# Mutating a minibinder against RecX

The binder covers a mostly helical surface of the regulatory protein RecX from Idiomarinaceae. This surface runs from a patch of aromatic and other nonpolar side chains, past exposed arginines, to an acidic edge.

Target sequence: MDESSEYDEKALRDSAFRLLAMREQSRTELKRKLIQKQWPAEMVNRVVDELKQEGWQSDERFAGSFIREKVGQKQGRLKIMAQATQQKGVATEIVEDVLESMEVDWFELCAELKQKKFGDDDPADEKEWSRQVRFLQQRGFTPEQIFACVNRPRR

Starting binder, 80 residues: SKDENDRKYLRILKAELKTAYKFLLYKMEKLREVLESGDTSRGARDDIIEFTIEIIVDILIIITNVILILAVEEIMRARQ

Folding the sequences together gives this model.
Amino acid sequence: MDESSEYDEKALRDSAFRLLAMREQSRTELKRKLIQKQWPAEMVNRVVDELKQEGWQSDERFAGSFIREKVGQKQGRLKIMAQATQQKGVATEIVEDVLESMEVDWFELCAELKQKKFGDDDPADEKEWSRQVRFLQQRGFTPEQIFACVNRPRR
Amino acid sequence: SKDENDRKYLRILKAELKTAYKFLLYKMEKLREVLESGDTSRGARDDIIEFTIEIIVDILIIITNVILILAVEEIMRARQ
Repeated sequence: MDESSEYDEKALRDSAFRLLAMREQSRTELKRKLIQKQWPAEMVNRVVDELKQEGWQSDERFAGSFIREKVGQKQGRLKIMAQATQQKGVATEIVEDVLESMEVDWFELCAELKQKKFGDDDPADEKEWSRQVRFLQQRGFTPEQIFACVNRPRR
Repeated sequence: SKDENDRKYLRILKAELKTAYKFLLYKMEKLREVLESGDTSRGARDDIIEFTIEIIVDILIIITNVILILAVEEIMRARQ
């Protein structure tokens, strides 16, 4: 490896370090941002793996920060899992492990979102009930959680 | 178990705290270097503003994680 290549790796490491200093990054997202800055993929892989080994980058820490943010926005477990694994590239096992450790009360979170968005009153008719159910489903809550706080109107 | 979950979450929060503190020290050093350089260019002024904002954010993250750590530790202590 010549001196020019070693100099380039130092510059790449500095760029990656600045991104991590601004916020937690998943390994996948960090690599994506550096490749977007036109750094060679094999150099990016090597530098990011070094930063991970040194503890500057951690998918576990990223997952903790990400989940905490999404729970604060009252997003449900299904949506958080999909975003963390599919968009941020965090291994499913890591996301599940961190979620479990936080012991989120998904039923209470769903009820809080329902009350915030629609108020305390039960839906007046089937059309409104369907609207509320679809909204909560889109936020990532399960049928069990939704039906616990959104009561279907009587005929 | 609840104790096992709490220990795991506590470990994650402490790792976040440690990392935020390390980045805080890095940014403080960089800010000091710019201030001591005597550089008054627009680039230097932008760096001063950027590092200052990031330092404030890091302090807020540290405070938040300390509060969460103390809360989790109290929950674990109360369970004894």

Every structure here is computed, and every binding outcome is inferred from those models rather than measured. Each design mutates the parent sequence, meaning the best so far. RecX residues are always marked as the target's; all others are the binder's.

## Design 1

Problem: Arg42, on helix 2, makes no lasting target contact. What does glutamate in its place do?

Solution: Computed binding goes down. Glu42 also stays clear of the target, and although Glu16 gains a hydrogen bond to the backbone of target Ser65, the contacts do not explain the decline.

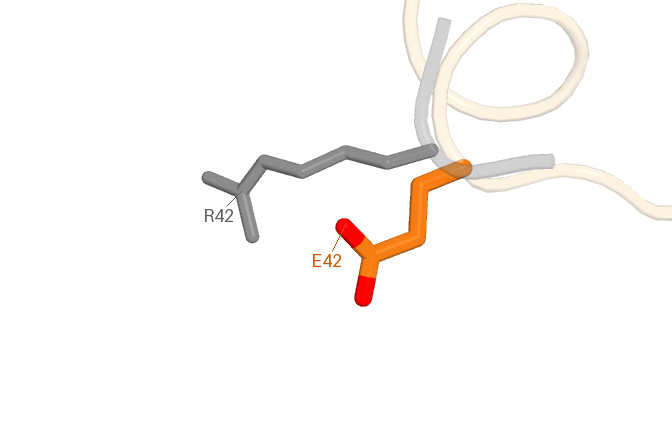
Glutamate (orange) in place of Arg42 (gray), with target residues, blue elsewhere, too distant to appear. The close-ups each come from a single predicted structure, whose polar contacts are dashed; the text follows the consensus of the predictions, so the two can differ.

## Design 2

Problem: Lys22, on helix 1, lies against target Trp56. How does aspartate fare in its place?

Solution: It ranks far worse, and the binder cannot be placed reliably. A short, negative side chain probably cannot cover the indole ring as lysine does.

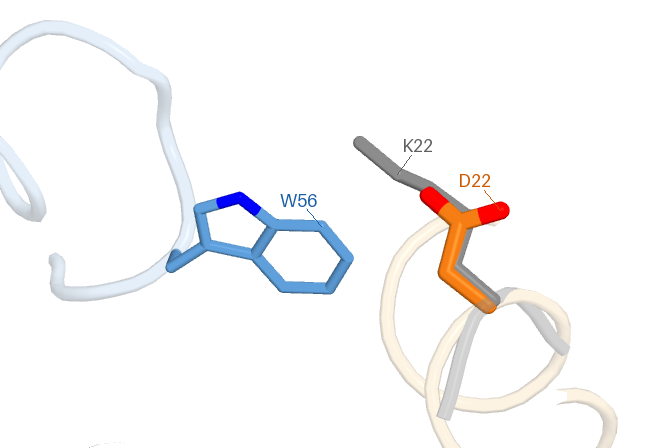
Aspartate in place of Lys22, with target Trp56.

## Design 3

Problem: Phe23, on helix 1, nestles among target Phe17, Leu20, Ala21 and Trp56. What happens with isoleucine in its place?

Solution: Computed binding falls sharply, leaving no trustworthy model of the complex. Isoleucine is hydrophobic too, but likely lacks the reach and flat face to fill this patch.

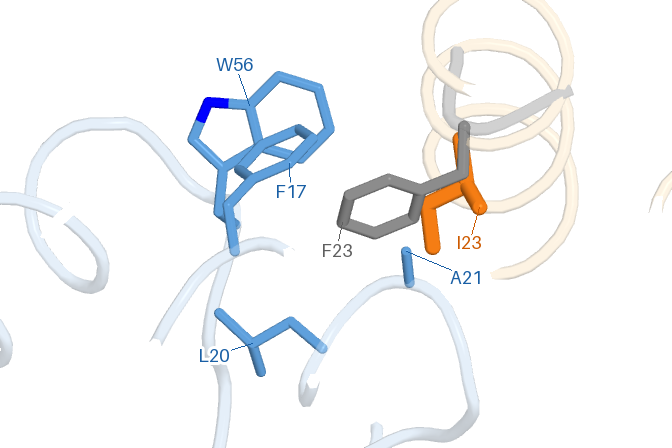
Isoleucine in place of Phe23, with target Phe17, Leu20, Ala21 and Trp56.

## Design 4

Problem: Lys27, on helix 1, touches target Ala21 and hydrogen-bonds to its backbone. How does tryptophan in place of Lys27 rank?

Solution: It ranks far worse, with no dependable binding arrangement. The rigid double ring may be too bulky or wrongly shaped for this spot.

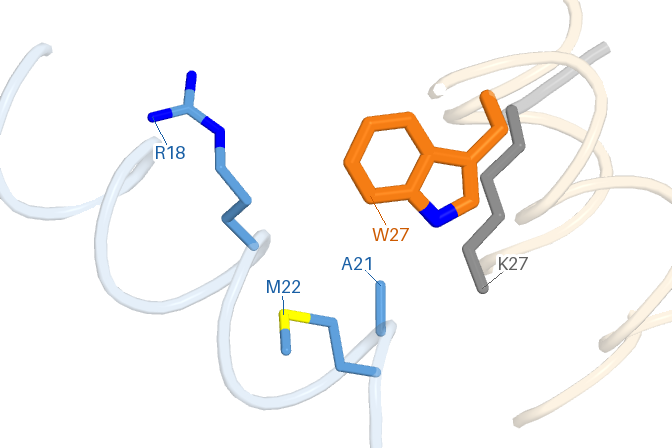
Tryptophan in place of Lys27, with target Arg18, Ala21 and Met22.

## Design 5

Problem: Ala15, on helix 1, rests against target Arg61. What follows from methionine in its place?

Solution: This is a much poorer predicted binder, whose position on the target is uncertain. The close approach of helix 1 probably requires a small side chain here.

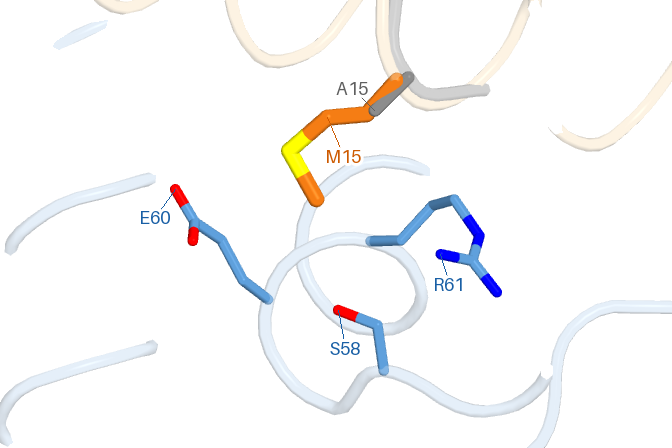
Methionine in place of Ala15, with target Ser58, Glu60 and Arg61.

## Design 6

Problem: Asn5, on helix 1, touches target Glu100, Ser101 and Glu103, hydrogen-bonding to the last. What does tyrosine in place of Asn5 do?

Solution: Computed binding drops steeply, and no convincing complex emerges. A large ring likely cannot reproduce the compact amide's polar fit.

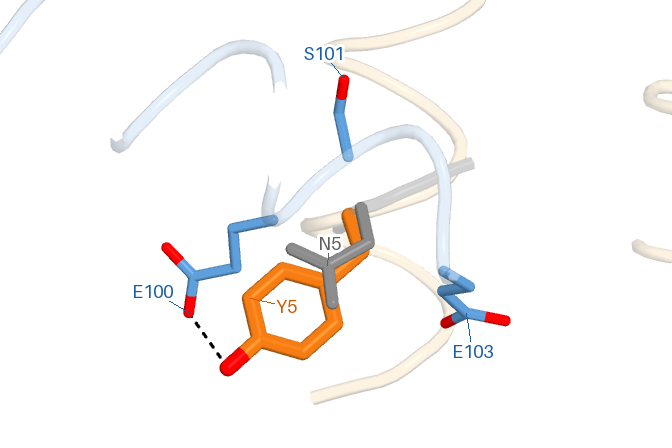
Tyrosine in place of Asn5, with target Glu100, Ser101 and Glu103.

## Design 7

Problem: Tyr26, on helix 1, leans against target Phe17. How does lysine fare in its place?

Solution: The design ranks far worse and has no reliable placement. Losing the contact between aromatic side chains is a plausible cause.

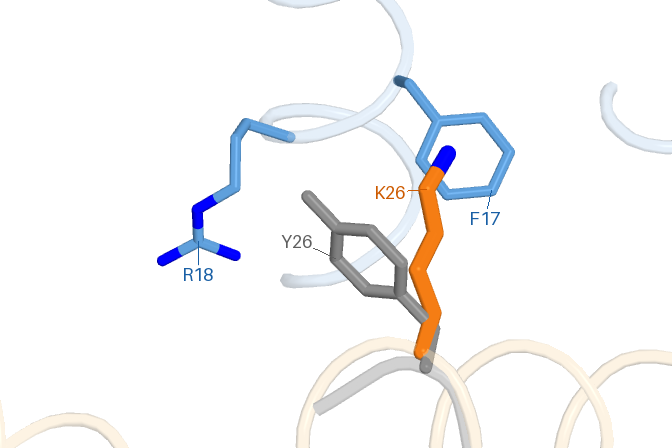
Lysine in place of Tyr26, laid onto the parent's pose, with target Phe17 and Arg18.

## Design 8

Problem: What happens with valine in place of Phe23, the ring that meets target Phe17, Leu20, Ala21 and Trp56?

Solution: This is a far poorer predicted binder, with unresolved docking. Together with isoleucine, it suggests that small branched side chains cannot stand in for the ring.

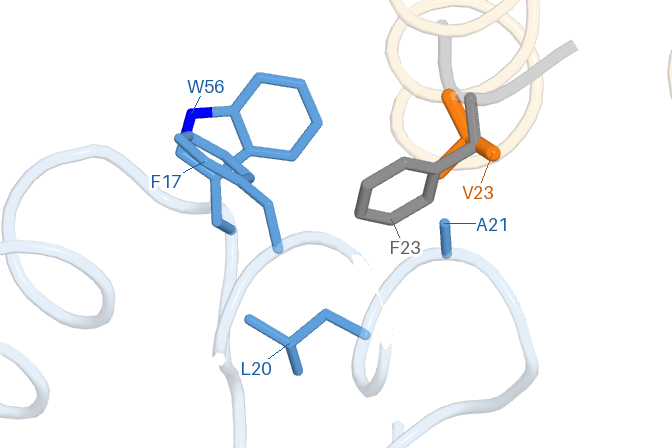
Valine in place of Phe23, with target Phe17, Leu20, Ala21 and Trp56.

## Design 9

Problem: Asn5 hydrogen-bonds to target Glu103 at the acidic edge. How does glutamine in place of Asn5 compare?

Solution: It ranks worse, so the starting binder remains the parent sequence. Gln5 touches target Glu100 and Ser101, but its hydrogen bond moves from target Glu103 to target Glu100. The extra methylene seems to put the amide in a less useful position. Elsewhere, Glu54 meets target Met22.

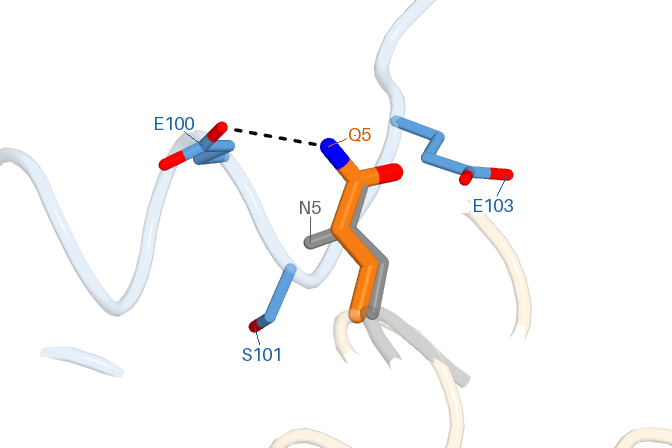
Glutamine in place of Asn5, with target Glu100, Ser101 and Glu103.

## Design 10

Problem: Ile75, on helix 2, has no persistent partner on the target. What does lysine in its place do?

Solution: Computed binding goes up greatly, and the mutation joins the parent sequence. Lys75 forms a salt bridge with target Glu103, probably anchoring helix 2 to the acidic edge.

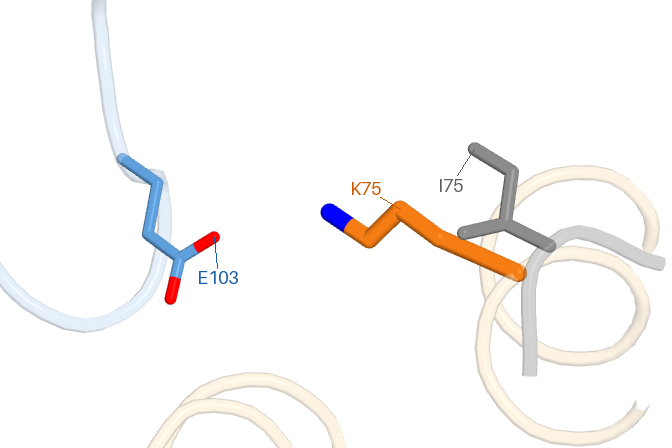
Lysine in place of Ile75, with target Glu103.

## Design 11

Problem: The binder's Leu68, on helix 2, lies against target Arg68. How does glutamate in place of Leu68 rank?

Solution: It ranks about the same and is not kept. Glu68 touches the arginine without forming a salt bridge, which may be why the opposite charge adds nothing. Glu54 again picks up target Met22.

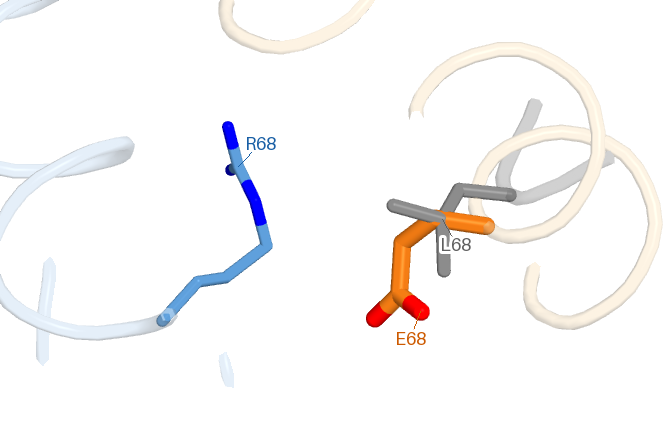
Glutamate in place of Leu68, with target Arg68.

## Design 12

Problem: What about tyrosine in place of Leu68, against the same target arginine?

Solution: Computed binding is essentially unchanged, and leucine stays. Tyr68 keeps the contact, while Glu54 gains one with target Met22. The position appears tolerant of quite different chemistries.

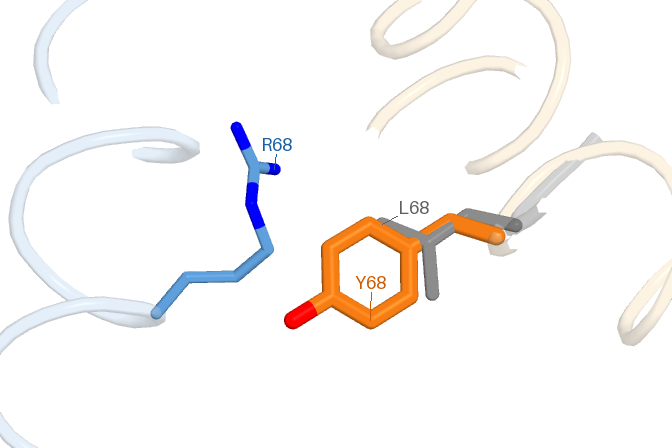
Tyrosine in place of Leu68, with target Arg68.

## Design 13

Problem: Glu16, on helix 1, touches target Arg61 and forms a salt bridge with target Arg68. What does lysine in place of Glu16 do?

Solution: The design ranks about level with the parent sequence, which is retained. Lys16 forms a salt bridge with target Glu24 and a hydrogen bond with target Ser65, while Thr19 loses its hydrogen bond to target Arg61. The new partners seem to compensate for the old.

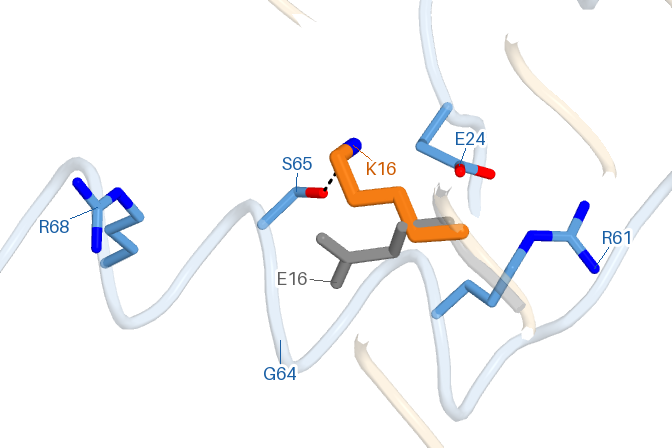
Lysine in place of Glu16, with target Glu24, Arg61, Ser65 and Arg68.

## Design 14

Problem: Lys27 contacts target Ala21 and hydrogen-bonds to its backbone. How does tyrosine in place of Lys27 fare?

Solution: This is a better predicted binder and becomes the parent sequence. Tyr27 still touches target Ala21 but hydrogen-bonds to the backbone of target Arg18. A single ring tipped with a hydroxyl may fit where tryptophan does not.

Nearby, Tyr26 gains a hydrogen bond to target Asp14, Glu50 settles against target Arg18, and Val57 meets target Met22. Thr19 loses its hydrogen bond to target Arg61.

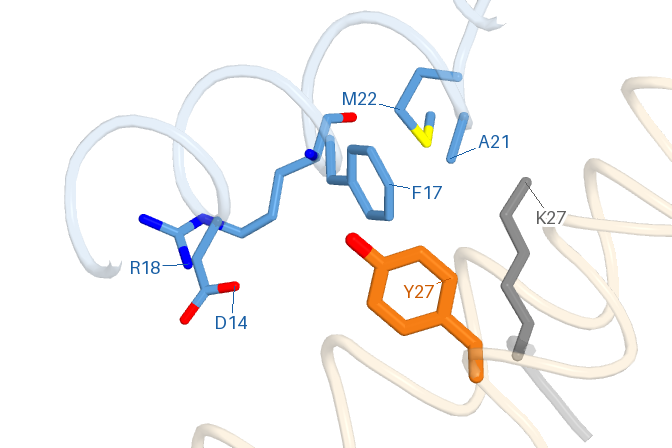
Tyrosine in place of Lys27, with target Asp14, Phe17, Arg18, Ala21 and Met22.

## Design 15

Problem: Glu16 lies against target Arg61 and pairs with target Arg68. What follows from leucine in place of Glu16?

Solution: Computed binding goes down sharply, and the binder's orientation becomes uncertain. Glutamate and lysine both find polar partners here, whereas leucine probably covers charged groups without satisfying them.

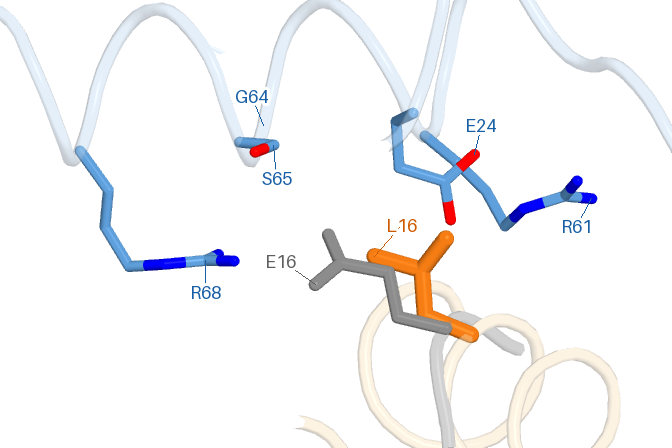
Leucine in place of Glu16, laid onto the parent's pose, with target Glu24, Arg61, Ser65 and Arg68.

## Design 16

Problem: The binder's Glu54, on helix 2, now rests on target Met22. How does isoleucine in place of Glu54 rank?

Solution: It ranks better and is carried forward. Ile54 contacts target Met22 and Arg18, and its hydrocarbon likely suits the methionine and the arginine's nonpolar stem.

Target Arg18 also gains a salt bridge from Asp47 and contact with Phe51. Thr19 recovers its hydrogen bond to target Arg61, while Tyr26 loses its bond to target Asp14.

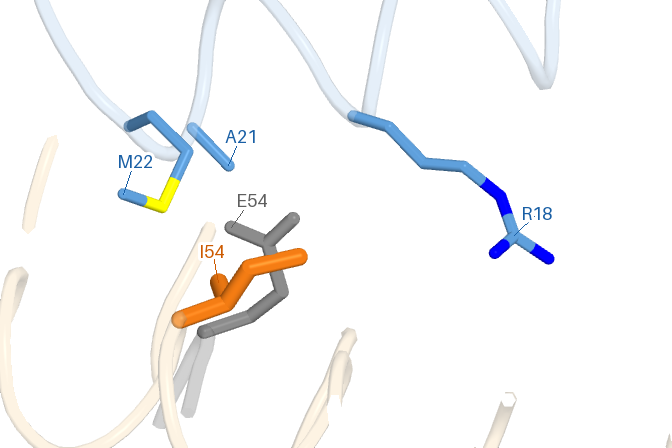
Isoleucine in place of Glu54, with target Arg18, Ala21 and Met22.

## Design 17

Problem: Tyr27 now covers target Phe17, Arg18 and Ala21, hydrogen-bonding to the arginine's backbone. What does glutamate in place of Tyr27 do?

Solution: It gives a much poorer predicted binder. Glu27 only grazes target Phe17 and Ala21. Ile54 reaches target Ala21, but Thr19 loses its hydrogen bond to target Arg61. The likely problem is that glutamate covers little surface and, unlike lysine or tyrosine, cannot donate a hydrogen bond from its charged side chain.

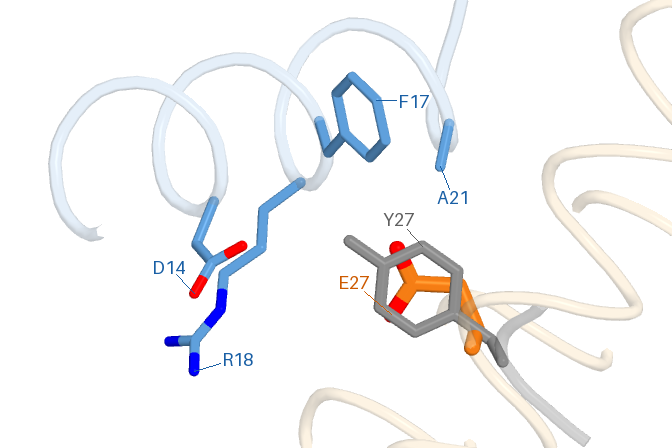
Glutamate in place of Tyr27, with target Asp14, Phe17, Arg18 and Ala21.

## Design 18

Problem: Asp47, on helix 2, forms a salt bridge with target Arg18. What happens with leucine in place of Asp47?

Solution: Computed binding holds roughly steady, and aspartate stays. Leu47 makes no lasting contact, and Phe51 parts from target Arg18. The bridge seems dispensable, perhaps because Glu50 also pairs with that arginine.

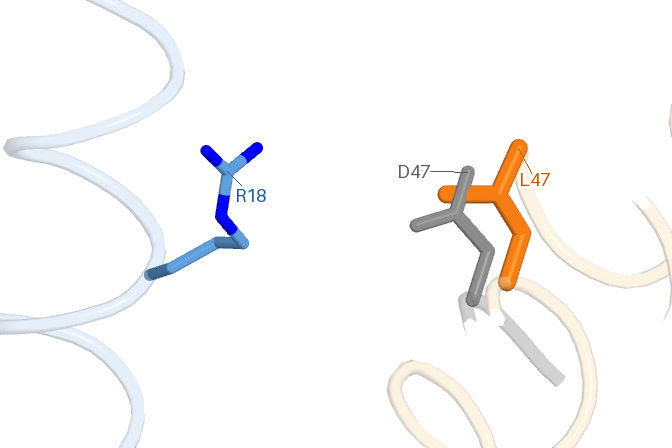
Leucine in place of Asp47, with target Arg18.

## Design 19

Problem: Phe51, on helix 2, touches target Arg18. How does glutamate in place of Phe51 compare?

Solution: It ranks about the same and is not adopted. Glu51 finds no stable partner, and Asp47 loses its salt bridge to target Arg18. Both lost contacts appear peripheral.

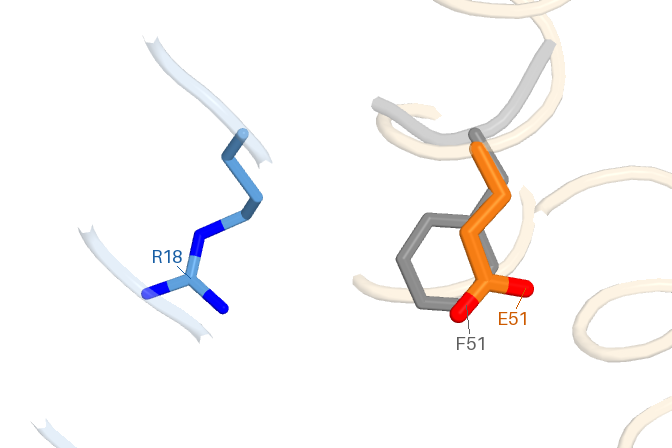
Glutamate in place of Phe51, with target Arg18.

## What RecX wants from a binder

Design 16 is the best overall and a far better predicted binder than the start, with a confidently modelled interface. It carries lysine in place of Ile75, tyrosine in place of Lys27 and isoleucine in place of Glu54.

Final sequence: SKDENDRKYLRILKAELKTAYKFLLYYMEKLREVLESGDTSRGARDDIIEFTIIIIVDILIIITNVILILAVEEKMRARQ

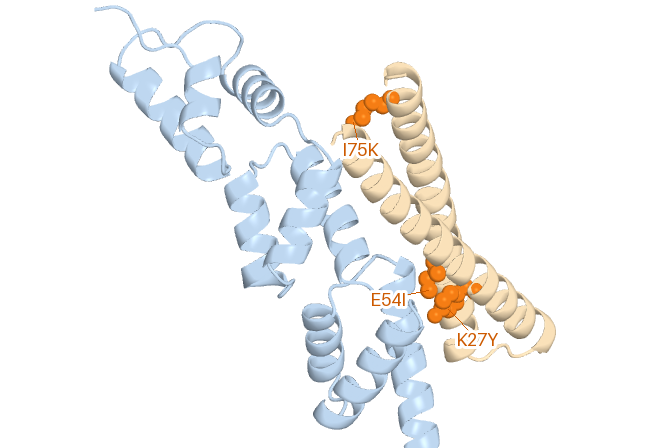
The final complex, with the target pale blue, the binder pale orange, and the mutated Tyr27, Ile54 and Lys75 as orange spheres.

At the nonpolar patch, the predictions favor the rings of Phe23, Tyr26 and Tyr27 around target Phe17, with Tyr27 also hydrogen-bonding to the target's backbone. They favor a long side chain, Lys22, against target Trp56 and a hydrophobic one, Ile54, against target Met22.

Near target Arg61, they favor a small residue at binder position 15 and a charged one, of either sign, at 16. At the acidic edge, they prefer compact Asn5 and positive Lys75, both engaging target Glu103.

The models disfavor bulk at binder positions 5 and 15, leucine at 16, aspartate at 22, isoleucine or valine at 23, lysine at 26, tryptophan or glutamate at 27 and, for unclear reasons, glutamate at 42. Positions 47, 51 and 68 tolerate the mutations tried, so a visible contact need not matter to predicted binding.